A binder for this site on a hemerythrin family protein from Desulfovibrionaceae faces a mixed chemical problem: it must cover exposed hydrophobic side chains on helices while accommodating the charged groups around them.

Target sequence: MIAWDESLAVGVTEIDEQHQAIIRLINDLAARQGQAEEADAAKALAFLRAYLHDHFDLETELMLDLGYPELDAHRQQHELFANHVIFFEIEKEFGVVSEQMLADILVFLKEWFISHITQEDKALGEFVRVQAMSG

Starting binder: MTKKEKLKLARKLALKEFPAIYKGAVAFALELPKENKSIEFSEKPFYEGVEEAARKIALKRQLALLN

In silico complex, binder last:
Amino acid sequence: MIAWDESLAVGVTEIDEQHQAIIRLINDLAARQGQAEEADAAKALAFLRAYLHDHFDLETELMLDLGYPELDAHRQQHELFANHVIFFEIEKEFGVVSEQMLADILVFLKEWFISHITQEDKALGEFVRVQAMSG
Amino acid sequence: MTKKEKLKLARKLALKEFPAIYKGAVAFALELPKENKSIEFSEKPFYEGVEEAARKIALKRQLALLN
């Protein structure tokens, strides 16, 4: 279980709200381990497709508006994440939905998303704050 | 049949099943990005990942059938 605290905040309100929403998804999936159903995987992946589309759009728009120098590298991380969601969708469609699949989604979200929040999104948030001070 | 023998057979059968799974997975995956206009997908990582997913699926399916 991942608890939200201010150490995870990047300092951009809408981004922080979206990060809290995905943390709630991670915690909800963790609570379902051992009781998981095929519908849990489908619900998680549908949420991820809709949520991350909006989240990555917001960050991309912000980076473009500010001329963020690390935009290409940041979007590359977004591409890698989006690919993994697609690969889970393929497993759901053509493979066997199982407790292991839910565990794999959970591990991926915990490892990738926390790393992304604390590294790439923090760097973006710092750049935003510096630009606001300079404007 | 031993666990090792099952795995060897499953791998062999998975190779036969893989092309059909891969073709279907590529077609399925190409329809998904239409909903995500802000993300540009590099072809090489995308197709490599789809291939890996299809190989994994084929193996898992054959292992389940040999149960």

The binder has 67 residues, forming two helices joined by a loop. Its helices cover the target's Ile86, Ile90 and Phe94, while its loop hydrogen-bonds to the target's Asp57, Arg75 and Glu79. All structures and outcomes here come from comparing computed models, not from measurements.

Each step alters the current lead, the best design so far. Mutated positions always belong to the binder, and the residues they contact belong to the target.

## Step 1: Lys37 and Ser38

Lys37 has no stable partner, while Ser38 hydrogen-bonds to the target's Asp57 and, through its backbone, Arg75. Do proline in place of Lys37 and glycine in place of Ser38 make a better binder?

Prediction: No, a far worse one, with no reliable docked arrangement. Losing the serine hydroxyl or changing the loop's flexibility could each be responsible.

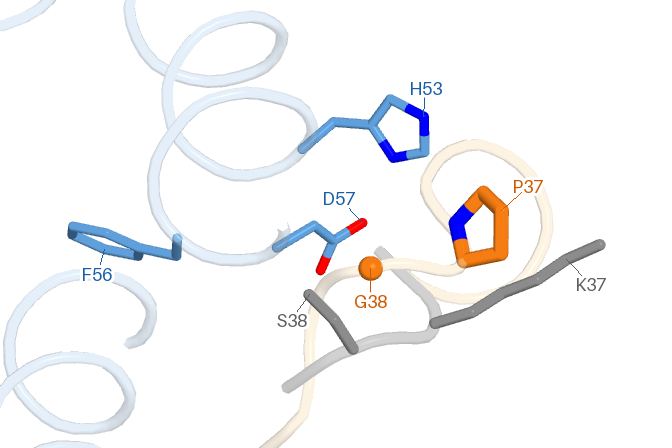
Proline at 37 and glycine at 38, with old side chains gray, new ones orange, and target His53, Phe56 and Asp57 blue. The close-ups each come from a single predicted structure, whose polar contacts are dashed; the text follows the consensus of the predictions, so the two can differ.

## Step 2: Glu40

Glu40 only grazes the target's Arg75 and Glu79. Is complex formation favoured or disfavoured by glutamine in place of Glu40?

Prediction: Neither. Glutamine is equally peripheral, suggesting that this charge matters little. The starting design remains the current lead.

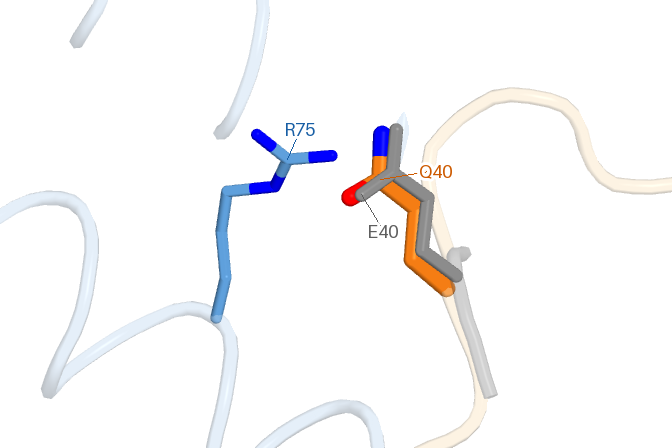
Glutamine in place of Glu40, near target Arg75.

## Step 3: Asn36

In the loop, Asn36 rests against the target's His53. How does phenylalanine in place of Asn36 fare against the current lead?

Prediction: It fares better, and is carried forward. The ring lies against the target's Arg49 and Leu52, probably burying more nonpolar surface than the small amide can.

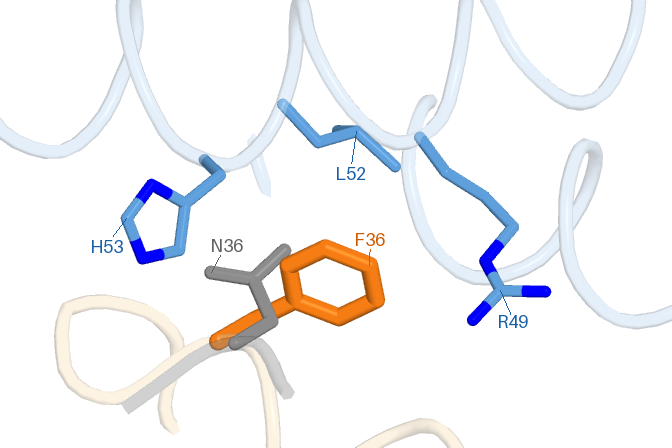
Phenylalanine in place of Asn36, with target Arg49, Leu52 and His53.

## Step 4: Lys60

On the second helix, Lys60 forms a salt bridge with the target's Glu91. Is binding better with asparagine in place of Lys60?

Prediction: About unchanged, so lysine stays. Asparagine loses the contact, but the binder's Lys56 pairs with Glu91 and Asp104, which may compensate.

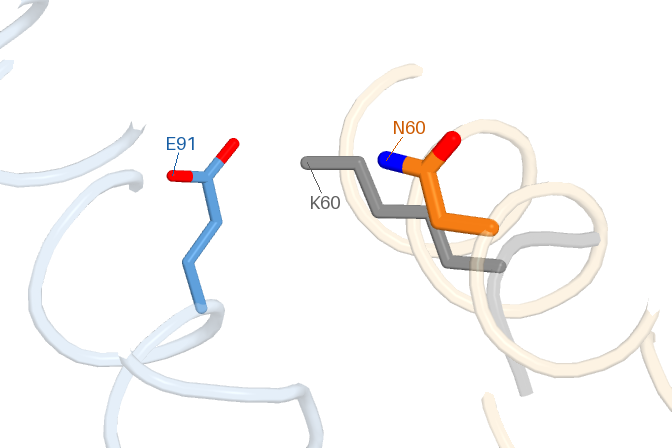
Asparagine in place of Lys60, with target Glu91.

## Step 5: Phe41

The loop's Phe41 sits against the target's Ala82, Asn83 and Ile86. Should tryptophan in place of Phe41 be avoided?

Prediction: Yes, modelled binding drops. Tryptophan keeps those partners, but the binder's Ile39 loses Phe56, so the larger ring may disturb neighbouring packing.

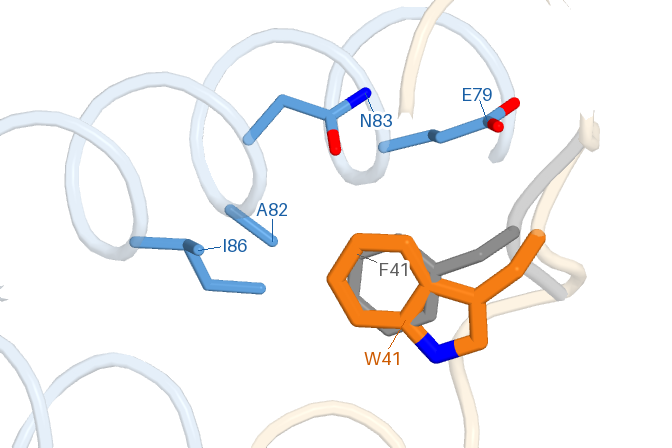
Tryptophan in place of Phe41, with target Glu79, Ala82, Asn83 and Ile86.

## Step 6: Phe36 and Ser42

Phe36 contacts the target's Arg49 and Leu52, and Ser42 hydrogen-bonds to Glu79 through side chain and backbone. Do alanine in place of Phe36 and glutamine in place of Ser42 improve the binder?

Prediction: No, it becomes far worse, and its placement is uncertain. Removing the ring and lengthening a short hydrogen-bonding side chain may both contribute.

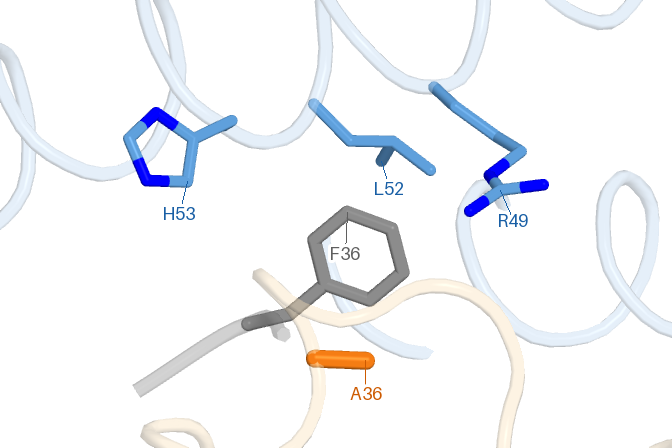
Alanine in place of Phe36, overlaid on the earlier pose, with target Arg49, Leu52 and His53.

## Step 7: Ile57

On the second helix, Ile57 touches the target's Ile90, Glu91, Phe94 and Gly95. Does alanine in place of Ile57 favour or disfavour the complex?

Prediction: It favours it, and joins the current lead. Alanine touches only Phe94, but the binder's Ile21 now reaches Phe94 and its Ala53 meets Phe87 and Ile90. Less bulk seems to let the helices settle better, despite the loss of Lys60's salt bridge.

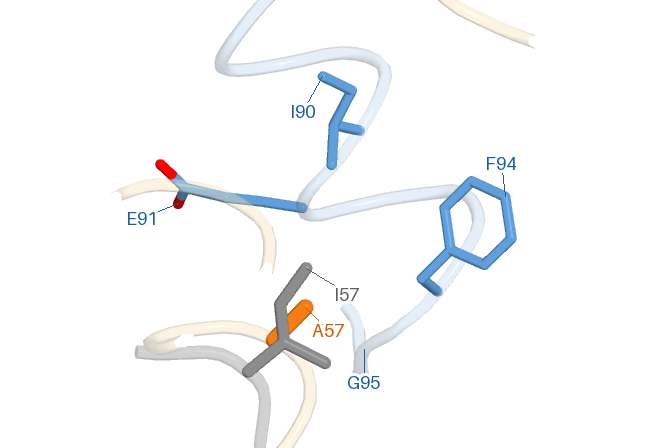
Alanine in place of Ile57, with target Ile90, Glu91, Phe94 and Gly95.

## Step 8: Gly49

Gly49, on the second helix, scarcely reaches the target's Phe87. How does the variant with tryptophan in place of Gly49 compare?

Prediction: It fares about equally and is not kept. The ring spreads over the target's Leu80, Asn83, His84 and Phe87, yet these added contacts bring no evident benefit.

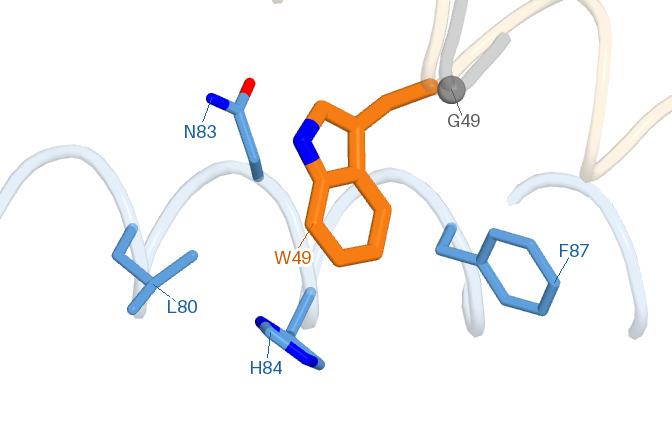
Tryptophan in place of Gly49, with target Leu80, Asn83, His84 and Phe87.

## Step 9: Ala57

Ala57 rests on the target's Phe94. Is binding better with methionine in place of Ala57, or not?

Prediction: Not better; it is expected to be far worse. Methionine restores isoleucine's contacts, while the binder's Ile21 loses Phe94 and its Ala53 loses Phe87. Bulk here again appears to hold the helices away.

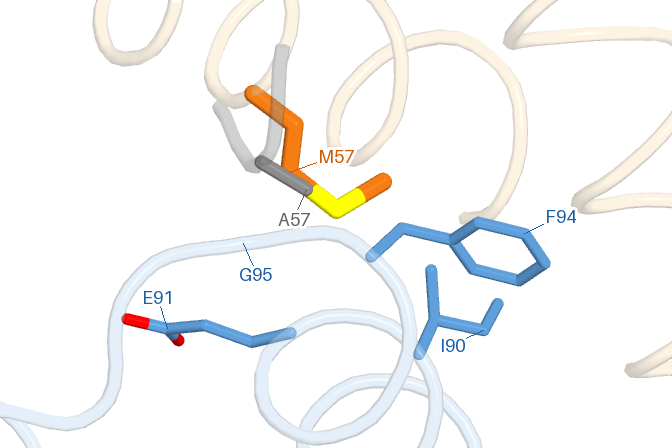
Methionine in place of Ala57, with target Ile90, Glu91, Phe94 and Gly95.

## Step 10: Gly24 and Phe46

Gly24, on the first helix, brushes the target's Phe94, and Phe46, on the second, contacts Ile86. Should asparagine in place of Gly24 with arginine in place of Phe46 be avoided?

Prediction: Yes, computed binding falls sharply. Asparagine meets Phe94, but arginine finds no lasting partner and the binder's Ser42 loses a hydrogen bond to Glu79. Crowding at 24 or lost hydrophobic packing at 46 could be the cause.

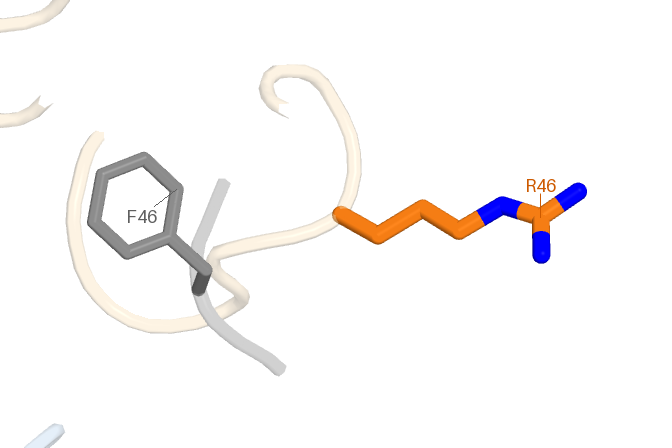
Arginine in place of Phe46, with the old binder overlaid on the new pose and no target residue close enough to draw.

## Step 11: Ile21 and Arg61

Ile21 contacts the target's Phe94, while Arg61 skims Phe94, Gly95 and Val96. Do valine in place of Ile21 and leucine in place of Arg61 make a better binder?

Prediction: No, it is much the same, and neither is kept. Valine still reaches Phe94 and leucine stays marginal, which probably explains the tolerance.

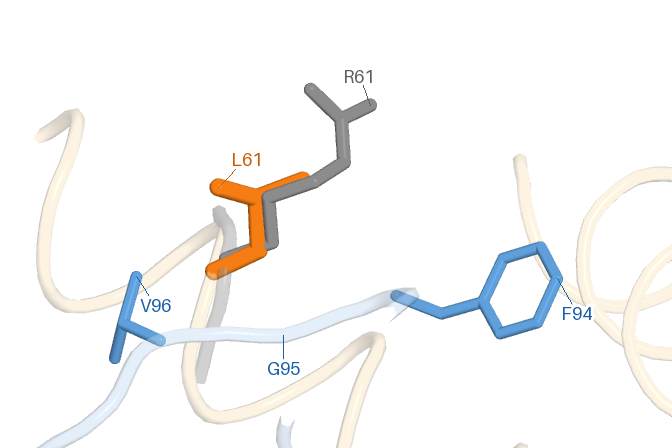
Leucine in place of Arg61, with target Phe94, Gly95 and Val96.

## Step 12: Ile39 and Val50

Ile39 nestles against the target's Phe56, His78 and Glu79, and Val50 against Ile90. Is the complex favoured or disfavoured by tyrosine in place of Ile39 and alanine in place of Val50?

Prediction: Strongly disfavoured. Neither new residue holds a contact. Tyrosine may be too large and alanine too short, though their effects cannot be separated.

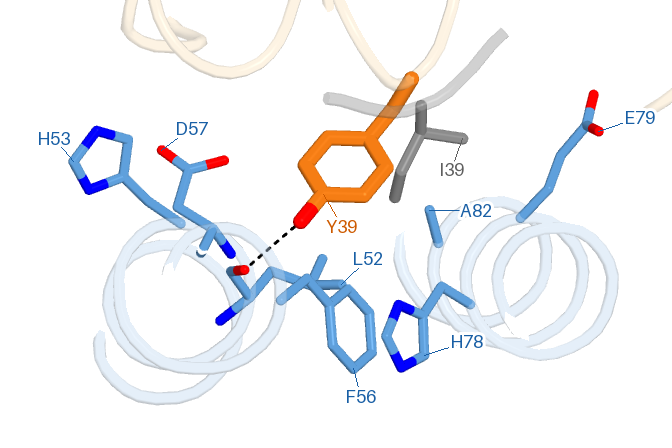
Tyrosine in place of Ile39, with target residues including Phe56, His78 and Glu79.

## Step 13: Pro33 and Lys60

Pro33, late in the first helix, touches the target's Ile86, and Lys60 now only grazes Val96. How does the binder fare with alanine in place of Pro33 and asparagine in place of Lys60?

Prediction: It fares better, and both mutations are carried forward. Each makes only faint contact with the same neighbour, so contacts do not explain the gain. Alanine may suit the helix better, but asparagine's neutral result on an earlier lead cannot settle the credit.

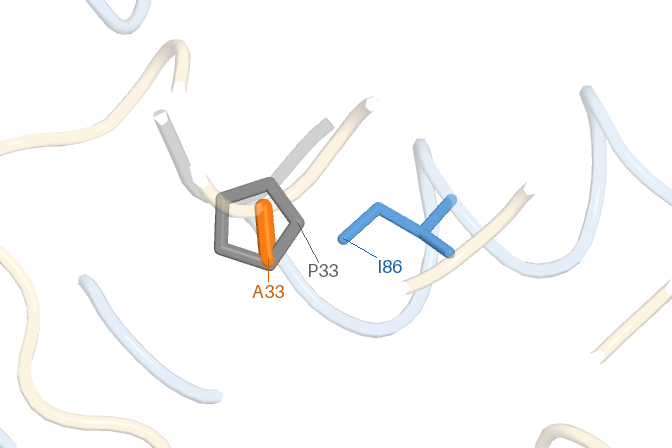
Alanine in place of Pro33, with target Ile86.

## Step 14: Ala33 and Ala57

Ala33 lightly touches the target's Ile86, and Ala57 lies on Phe94. Is binding better with glutamate in place of Ala33 and methionine in place of Ala57?

Prediction: No, modelled binding is far worse. Glutamate stays marginal, while methionine meets Glu91, Phe94 and Gly95, and the binder's Ile21 and Ala25 lose Phe94. Step 9 makes methionine the likelier cause.

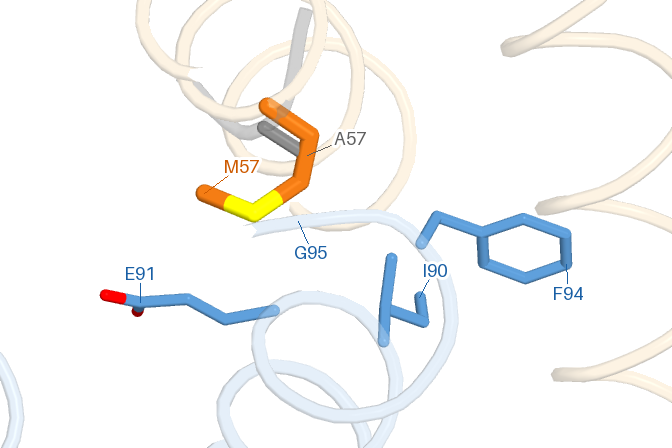
Methionine in place of Ala57, with target Ile90, Glu91, Phe94 and Gly95.

## Step 15: Arg61

Arg61 sits at the fringe of the target's Phe94, Gly95 and Val96. Should valine in place of Arg61 be avoided?

Prediction: Not necessarily; it is neutral, and arginine stays. Valine settles against Gly95, but this edge position seems to contribute little.

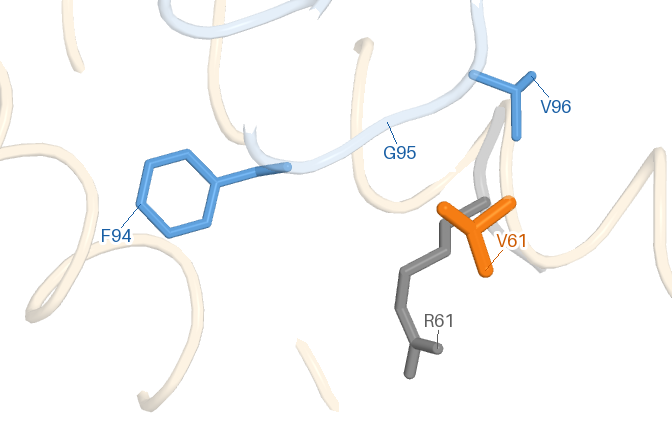
Valine in place of Arg61, with target Phe94, Gly95 and Val96.

## Step 16: Ala54

On the second helix, Ala54 just reaches the target's Ile90. Does lysine in place of Ala54 make a better binder?

Prediction: No, a far worse one. Lysine gains no stable partner, the binder shifts, and its contacts from Ile21 to Phe94, Ala25 to Ile90 and Phe36 to Leu52 disappear. A long, charged side chain probably cannot fit here.

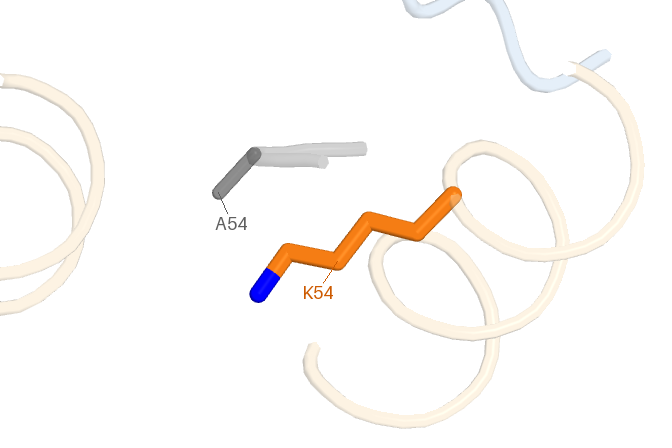
Lysine in place of Ala54, with the old binder overlaid on the new pose and no target residue close enough to draw.

## Step 17: Ala53

Ala53 lies against the target's Phe87 and Ile90. Is complex formation favoured or disfavoured by serine in place of Ala53?

Prediction: Neither, so alanine stays. Serine keeps both contacts, presumably because it is nearly as small.

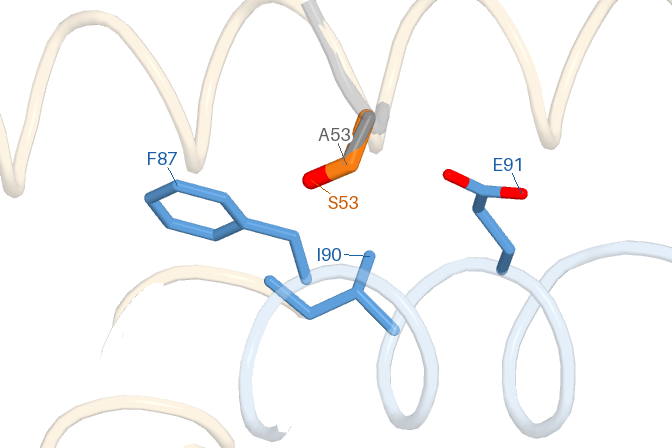
Serine in place of Ala53, with target Phe87, Ile90 and Glu91.

## Step 18: Leu32

On the first helix, Leu32 contacts the target's Ile86 and Glu89. How does tyrosine in place of Leu32 fare?

Prediction: About equally, and it is not kept. Tyrosine retains both partners, reaches Arg49 and hydrogen-bonds to Glu89. The new bond may merely replace one with water.

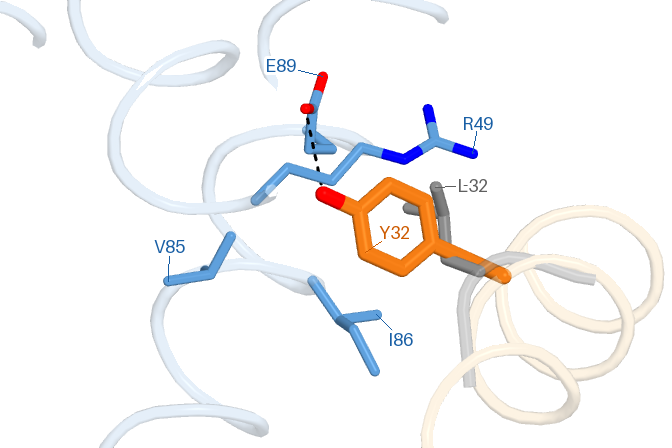
Tyrosine in place of Leu32, with target Arg49, Val85, Ile86 and Glu89.

## Step 19: Gly49

Gly49 still makes only glancing contact with the target's Phe87. Is binding better with valine in place of Gly49?

Prediction: Not better; expected binding is about unchanged, and glycine stays. Valine meets the target's Asn83 and Phe87, while the binder's Phe36 loses Ile86. As with tryptophan, filling this space seems to offer no net gain.

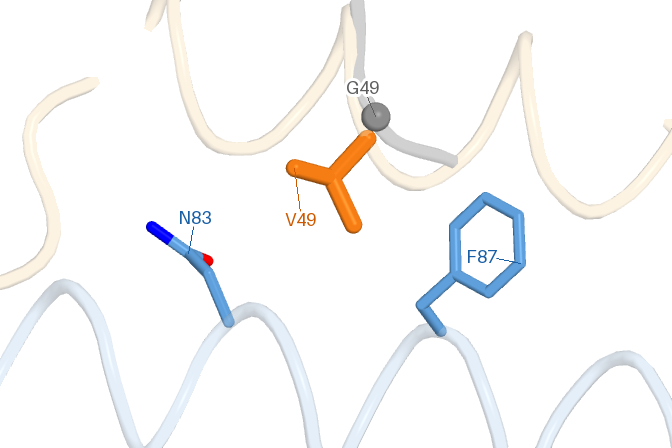
Valine in place of Gly49, with target Asn83 and Phe87.

## What the predictions favour

The best design overall is predicted to bind far better than the start. It carries alanine in place of Pro33, phenylalanine in place of Asn36, alanine in place of Ile57 and asparagine in place of Lys60.

Final binder: MTKKEKLKLARKLALKEFPAIYKGAVAFALELAKEFKSIEFSEKPFYEGVEEAARKAALNRQLALLN

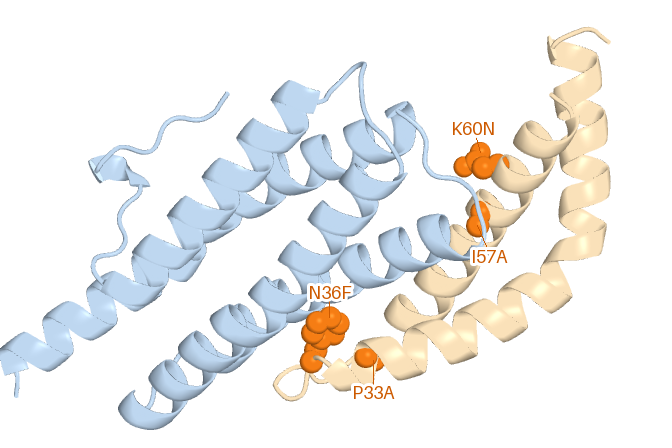
The final complex, with the target pale blue, the binder pale orange and side chains that differ from the start as orange spheres.

The predictions favour hydrophobic cover for the target's Ile86, Ile90 and Phe94, supplied by binder residues including Ile21, Ala25, Phe28, Leu32 and Val50. Where the second helix approaches closely, they favour small side chains: alanine at 54 and 57, and alanine or serine at 53. Nearby, the binder's Lys56 pairs with the target's Glu91 and Asp104.

In the binder's loop, they favour phenylalanine at 36 and 41. They also support keeping Ile39 for packing and Ser38 and Ser42 for hydrogen bonds, although that evidence comes from paired mutations. Binder positions 40, 49, 60 and 61 appear tolerant, and extra contacts alone promise no gain. The changes to avoid are bulk at 57, lysine at 54, tryptophan at 41, and combinations that strip away loop hydrogen bonds or hydrophobic packing.